Student: The target is the ATP synthase epsilon chain from Myxococcales: MNELRLRVITPTRELALDDVLHLRFEADDGARGVMPGHERATDQLREGAVYVRTRAGEVQREQFVATEGGIAVIGPREVVLVSSWAERADEVSALAELVRARETRREAIDRAAKALGRQRETALRRALTKLKREVSW

The starting nanobody, numbered sequentially along its chain, is: QVQLVETGGGLVQPGGSLRLSCTASGFTFSGRSTTWYRQAPGKQRELVAVIEGRTGTANYTDSVRGRFTISRDNTKNMVYLQMNSLKPEDTAVYYCNVDFSGSWGQGTQVTVSS

Predicted structure:
Amino acid sequence: MNELRLRVITPTRELALDDVLHLRFEADDGARGVMPGHERATDQLREGAVYVRTRAGEVQREQFVATEGGIAVIGPREVVLVSSWAERADEVSALAELVRARETRREAIDRAAKALGRQRETALRRALTKLKREVSW
Amino acid sequence: QVQLVETGGGLVQPGGSLRLSCTASGFTFSGRSTTWYRQAPGKQRELVAVIEGRTGTANYTDSVRGRFTISRDNTKNMVYLQMNSLKPEDTAVYYCNVDFSGSWGQGTQVTVSS
């Protein structure tokens, strides 16, 4: 009867789905289903897919959201999922493509971060050495 | 106009503790979800902890679970983040946020270094 709103919040954007009839996500202790009127809760959001069923006029529509995990805040009229990354798709195959592209980018970032980390350590050591000379004197 | 002020940051050695405070003008924390986020240099702002507005139940990201505690004192209209067993990777500017809004305060710097 009452409708539920889903908000998915990341550092770069927010996704919102209105008229949610049912959503389901993975929590620490298994899948969690949420419908309008659910008691208030917080839960871990495991990395993976979120299934969402919405009402679009007289029909129901399935949507899928992939996240890199985070926290779910559940209320009777709103669920907020907070994650570092999220994407929405109308079909599982489209979502899988987005996830694969994200994983490729994460791997490239991780390689660059390891290289940058060594550069930053070297630069930090040089800066601290310089600062110590300037401050001690 | 609603504004949030974070305090309690500082320089601490690994293994140390700090307690951050969040104060607000123009509203009360009771009934509203409050979150703590942090942002390290060159990184995106990331969620740390949440306290649900009505029930007062809390949840945390895996990286801080067991070490950090979010709490609310409705009498003082304050929200806190107790940080124990601090690690160098906890170094960041910490921000509180209410109702998952787009409004941010100045934050408070936490630096964990030997």
């Amino acid at each position: 009867m009452n409708e539920l709103r889903l908000r998915v919040i990341t550092p770069t954007r927010e996704l919102a789905l209105d008229d949610v009839l049912h959503l389901r996500f993975e929590a620490d202790d298994g899948a969690r289903g949420v419908m309008p009127g659910h008691e208030r809760a917080t839960d871990q959001l495991r990395e993976g897919a979120v299934y969402v069923r919405t009402r679009a006029g007289e029909v129901q529509r399935e949507q899928f959201v992939a996240t890199e995990g985070g926290i779910a805040v559940i209320g009777p009229r709103e669920v907020v999922l907070v994650s570092s990354w999220a994407e929405r798709a109308d079909e599982v195959s489209a979502l899988a493509e987005l996830v694969r592209a994200r994983e490729t980018r994460r791997e490239a970032i991780d390689r660059a971060a390891k290289a940058l980390g060594r550069q930053r350590e070297t630069a930090l050591r040089r800066a601290l050495t310089k600062l110590k000379r300037e401050v001690s004197w | 106009q609603v504004q949030l002020v974070e305090t309690g940051g500082g320089l601490v050695q690994p293994g140390g503790s700090l307690r951050l405070s969040c104060t607000a003008s123009g509203f009360t924390f009771s009934g509203r979800s409050t979150t703590w986020y942090r942002q390290a240099p060159g990184k995106q702002r990331e969620l740390v902890a949440v306290i649900e507005g009505r029930t007062g139940t809390a949840n945390y990201t895996d990286s801080v679970r067991g070490r950090f505690t979010i709490s609310r004192d409705n009498t003082k209209n304050m929200v806190y983040l107790q940080m124990n067993s601090l690690k160098p990777e906890d170094t960041a500017v910490y921000y509180c946020n209410v109702d998952f809004s787009g409004s941010w305060g100045q934050g408070t710097q936490v630096t964990v270094s030997s």

Tutor: Every structure and binding outcome here comes from prediction, not measurement.

Student: The binder's Phe100, in CDR3, packs against target Ile9, Val73, Val80 and Val82, and its backbone hydrogen-bonds to target Arg7. What does F100H do to target engagement?

Tutor: Engagement is predicted to be far weaker. No reliable pose emerges, so the new contacts are unknown. Histidine is smaller and more polar, which probably suits this hydrophobic patch poorly.

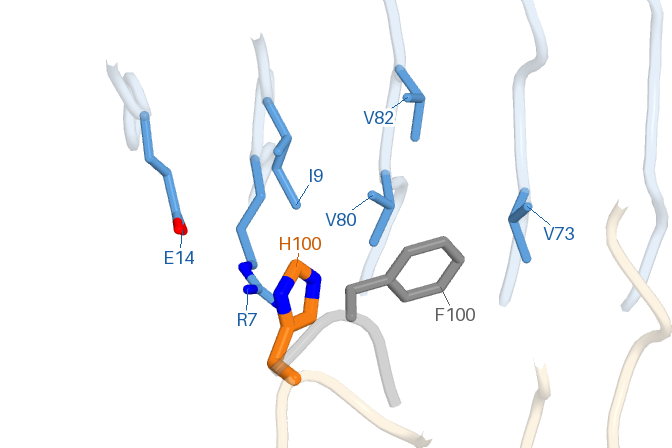
F100H laid onto the parent's pose near target Arg7, Ile9, Val73, Val80 and Val82, with the old side chain gray, the new one orange and target residues blue. Only one of the repeated predictions is pictured each time, with dashes for its possible hydrogen bonds; only those that persist from model to model count as bonds in the text.

Student: Ser33, in the binder's CDR1, only grazes target Val73. Would S33K bind any differently from the parent?

Tutor: Yes, far more weakly in the prediction, with no dependable placement. A long, charged lysine may be hard to accommodate beside a valine.

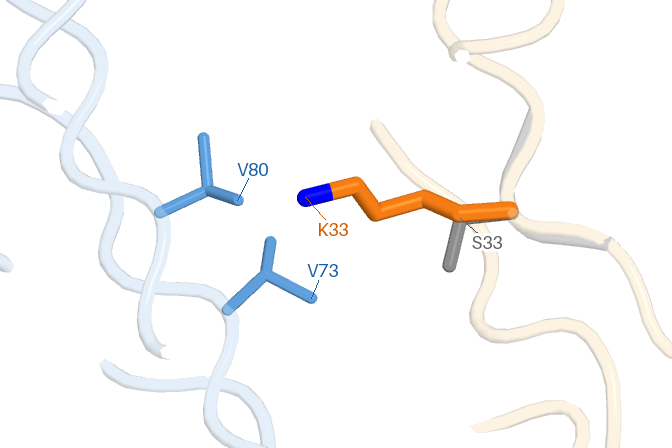
S33K laid onto the parent's pose, with target Val73 and Val80.

Student: The binder's Asp99, in CDR3, just brushes target Arg7. Is D99E likely to strengthen binding?

Tutor: No, it is expected to weaken it greatly, and the pose becomes uncertain. Glutamate keeps the charge and adds only a methylene, so that faint contact doesn't explain the loss.

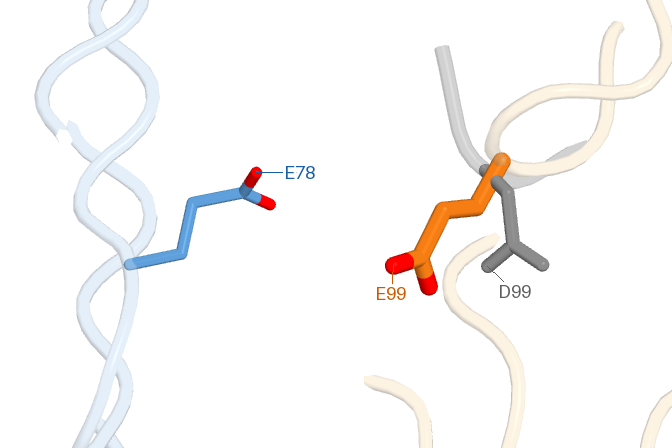
D99E laid onto the parent's pose, with target Glu78.

Student: Asn59, in the binder's CDR2, rests against target Thr42 and Ile71. What do you predict for N59D?

Tutor: Probably much weaker engagement, without a trustworthy pose. Aspartate has nearly the same shape, so the likely cost is partly burying a charge against Ile71.

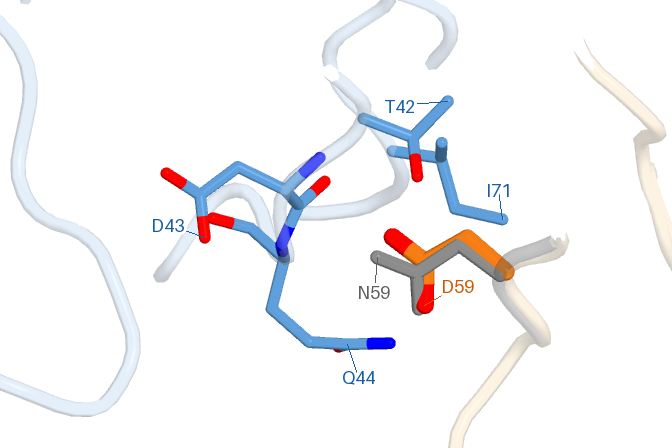
N59D laid onto the parent's pose, with target Thr42, Asp43, Gln44 and Ile71.

Student: Back at binder Asp99, with its marginal contact to target Arg7, would D99S make a difference?

Tutor: Yes, predicted binding is far weaker, and no pose is convincing. Both lengthening the acid and removing it hurt. Aspartate may support the shape of CDR3, though the contacts don't show that.

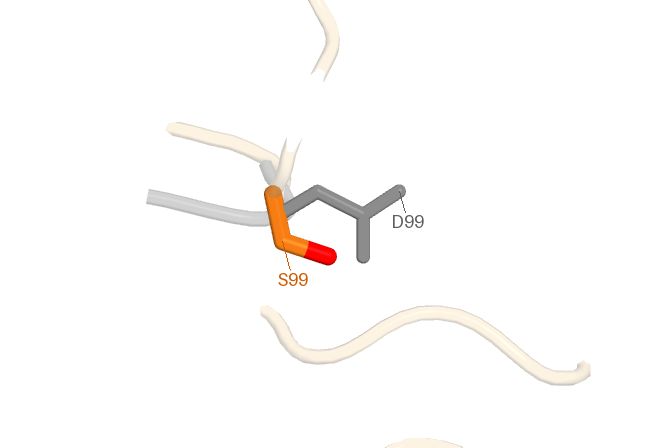
D99S laid onto the parent's pose, with no target residue close enough to draw.

Student: The binder's Arg54, in CDR2, lies against target Arg40, putting like charges close together. Is R54H likely to strengthen binding?

Tutor: Yes, the prediction improves, and this design becomes the parent. His54 still packs against Arg40 and now hydrogen-bonds to it. A mostly neutral ring probably relieves the repulsion while preserving contact.

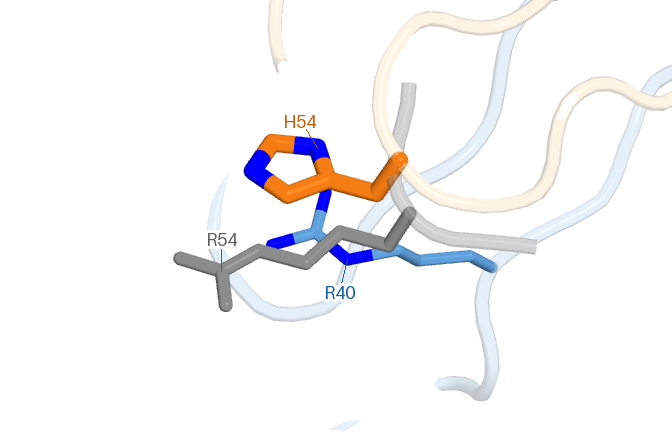
R54H beside target Arg40.

Student: So binder His54 both packs and hydrogen-bonds with target Arg40. Predict the consequence of H54S.

Tutor: Weaker engagement is expected, so His54 stays. Serine keeps a hydrogen bond to Arg40 but loses the packing, which suggests that the ring's surface contributes too.

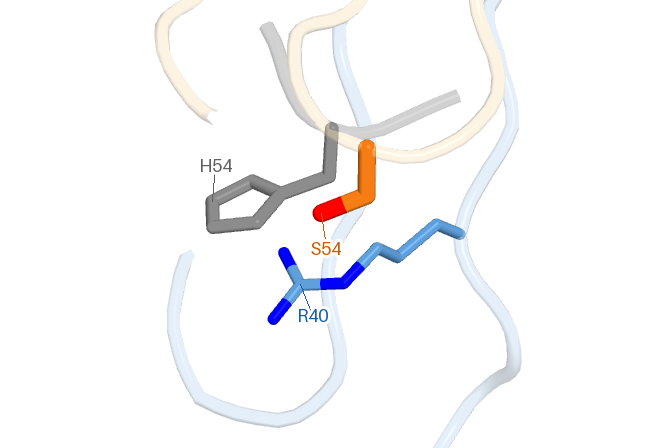
H54S beside target Arg40.

Student: Binder Phe100 still sits on target Ile9, Val73, Val80 and Val82. Would F100Y bind differently from the parent?

Tutor: Yes, far more weakly by prediction, and the binder can't be placed with confidence. Tyrosine adds just a hydroxyl, which may find neither room nor a polar partner there.

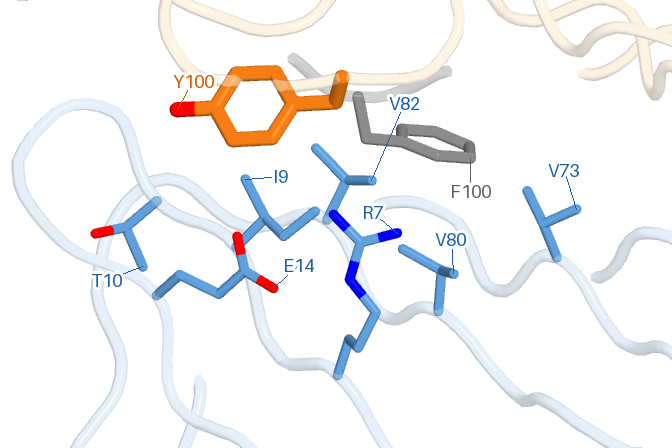
F100Y laid onto the parent's pose, with target residues including Ile9, Val73, Val80 and Val82.

Student: Is F100W, on that same hydrophobic patch, likely to strengthen binding?

Tutor: No, computed binding falls sharply, with no reliable pose. Tryptophan is largely hydrophobic, but its bigger ring system probably fits badly, so shape seems to matter alongside polarity.

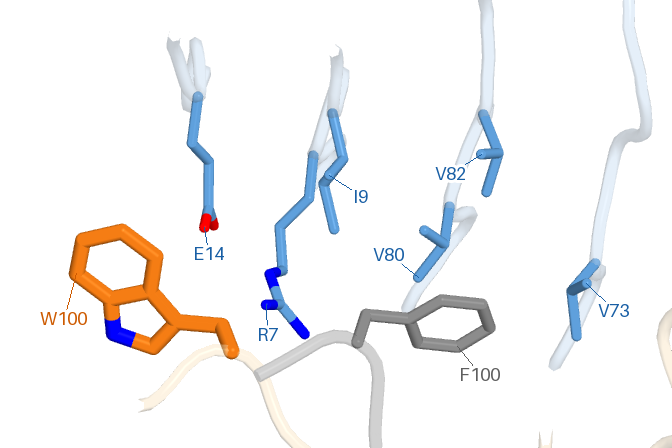
F100W laid onto the parent's pose, with target residues including Arg7, Ile9, Val73, Val80 and Val82.

Student: Glu52, in the binder's CDR2, forms a salt bridge with target Arg40 and lies against target Thr42. What follows from E52Y?

Tutor: Much weaker predicted engagement, and no settled pose. Tyrosine cannot form the salt bridge, and its bulk may also crowd the site.

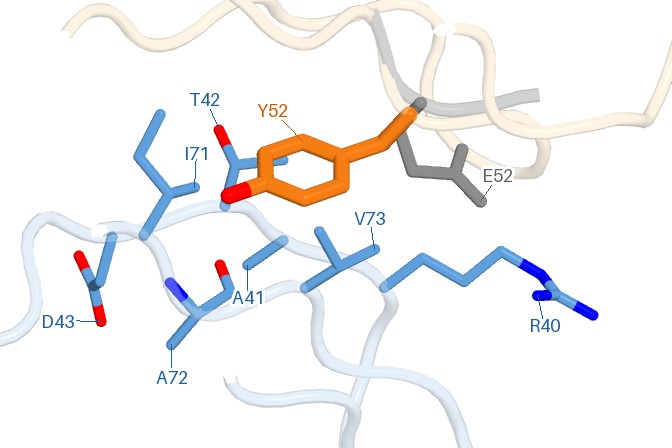
E52Y laid onto the parent's pose, with target residues including Arg40, Thr42, Ile71 and Val73.

Student: Would E52Q, replacing that same salt-bridging glutamate, alter binding?

Tutor: Yes, it is modelled as weaker, though less drastically. Gln52 packs against target Thr42 and Val73 and hydrogen-bonds to the backbone of target Ile74, while binder Asn59 gains a hydrogen bond to the Thr42 backbone. These apparently don't repay the lost salt bridge. Since glutamine is about the same size, the charge seems to be what counts.

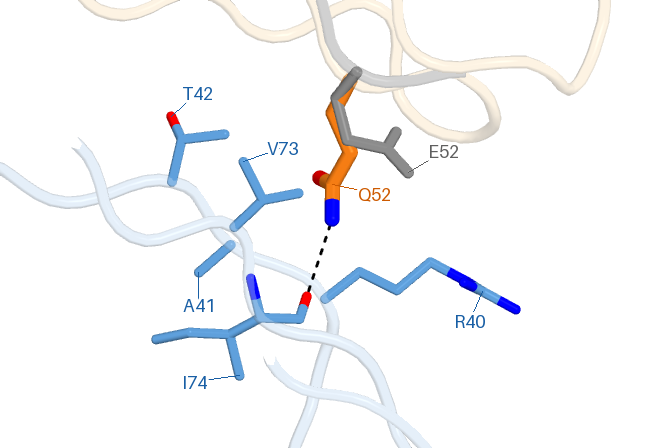
E52Q with target Arg40, Ala41, Thr42, Val73 and Ile74.

Student: Binder Ser33 still makes only glancing contact with target Val73. Is S33T likely to strengthen binding?

Tutor: Yes, binding is predicted to be stronger, and S33T joins R54H in the parent. Thr33 also only grazes Val73, so the contacts don't explain the gain. Its extra methyl might steady the local structure while staying compact, unlike lysine.

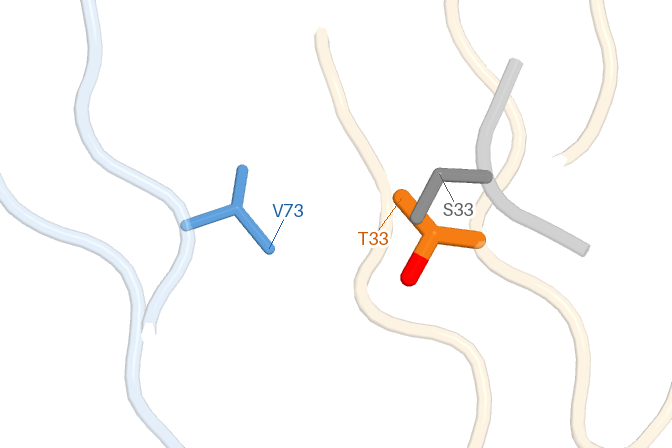
S33T beside target Val73.

Student: In this parent, binder Asn59 leans on target Ile71. Predict the effect of N59F.

Tutor: Engagement is expected to be far weaker. The binder shifts, with Phe59 against target Gly70, Val82 and Ser83. Binder Leu47 gains a backbone hydrogen bond with target Pro11, binder Thr61 packs against that proline, and binder Glu52 hydrogen-bonds to target Thr42. But binder Gln44, Leu47 and Val50 lose their packing with target Pro11, Ile71 and Val73, respectively. The large ring probably forces a poorer overall fit.

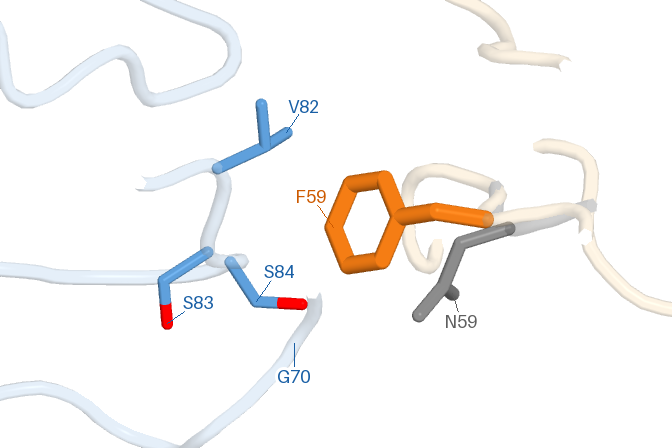
N59F with the parent laid onto the new pose, showing target Gly70, Val82, Ser83 and Ser84.

Student: With Thr33 and His54 in place, binder Phe100 still covers target Ile9, Val73, Val80 and Val82. Would F100H change binding in this round?

Tutor: Yes, it is again predicted to be far weaker, this time with a pose to inspect. His100 keeps the backbone hydrogen bond to target Arg7 and the packing on Ile9 and Val80, but loses Val73 and Val82. Binder Val50 also loses Val73. That supports the idea that phenylalanine's value lies in covering the whole patch.

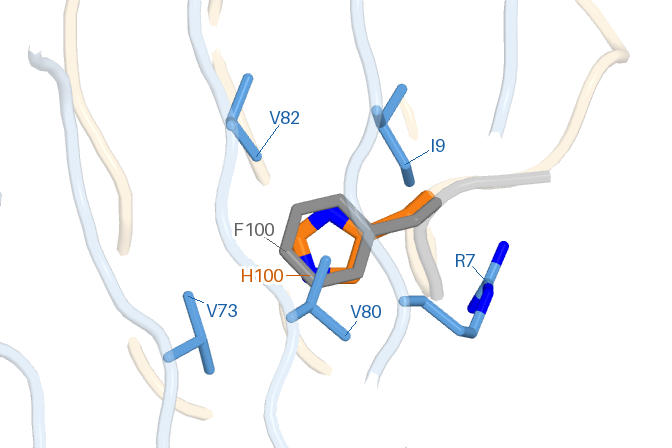
F100H with target Arg7, Ile9, Val73, Val80 and Val82.

Student: Thr55, in the binder's CDR2, now only skims target Arg40. Is T55F likely to strengthen binding?

Tutor: No, predicted binding drops steeply. Phe55 does pack against Arg40, so the contacts leave the loss unexplained. Added contact alone doesn't guarantee a better design.

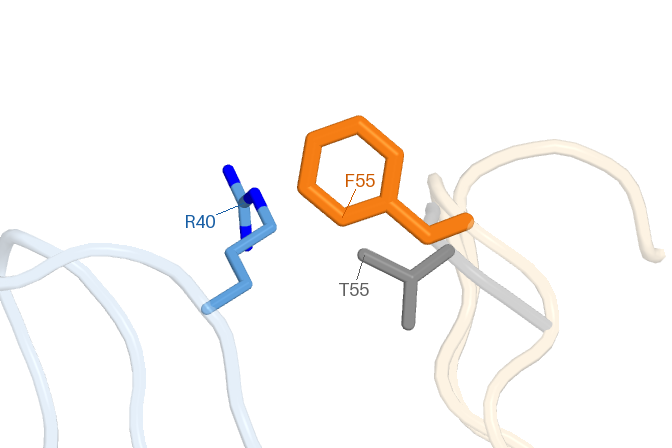
T55F beside target Arg40.

Student: What do you predict for F100G, given binder Phe100's hydrophobic packing and its backbone bond to target Arg7?

Tutor: Far weaker engagement is expected. The pose moves, and Gly100 instead makes a backbone-to-backbone hydrogen bond with target Arg13. Binder Thr33, Tyr37 and Leu47 pick up target Ile9, Pro11 and Gly70, respectively, while binder Gln44, Val50 and Glu52 lose their packing with target Pro11, Val73 and Arg40. Removing the ring probably removes an anchor, and glycine may loosen the loop as well.

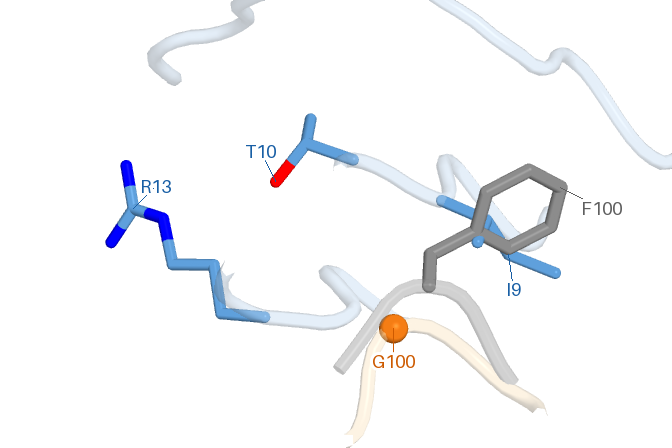
F100G with the parent laid onto the new pose, showing target Ile9, Thr10 and Arg13.

Student: Which design comes out best overall?

Tutor: The one carrying S33T/R54H. It is predicted to bind far better than the start, although its modelled interface is only moderately confident.

Its sequence is: QVQLVETGGGLVQPGGSLRLSCTASGFTFSGRTTTWYRQAPGKQRELVAVIEGHTGTANYTDSVRGRFTISRDNTKNMVYLQMNSLKPEDTAVYYCNVDFSGSWGQGTQVTVSS

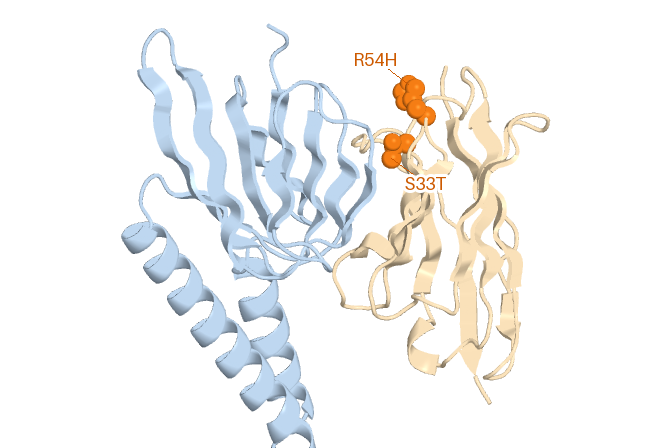
The final complex, with the target pale blue, the binder pale orange and the S33T/R54H side chains as orange spheres.

Student: What does this target want from a binder?

Tutor: The predictions favor closely fitted hydrophobic cover for its strands. Binder Phe100 spans target Ile9, Val73, Val80 and Val82, with its backbone bonded to target Arg7, and histidine, tyrosine, tryptophan and glycine all fare far worse there. Binder Leu47 and Val50 extend that cover over target Ile71, Val73 and Val82, and binder Gln44 meets target Pro11, though no round tests these positions.

Around target Arg40, they favor a negative charge at binder position 52 and, at 54, a histidine that packs and hydrogen-bonds without arginine's repulsion. Elsewhere on the binder they prefer compact side chains: threonine at 33 and 55, neutral asparagine at 59 and aspartate at 99. They argue against lysine at 33, an acid at 59, glutamate or serine at 99, and bulky aromatic rings at 52, 55 or 59.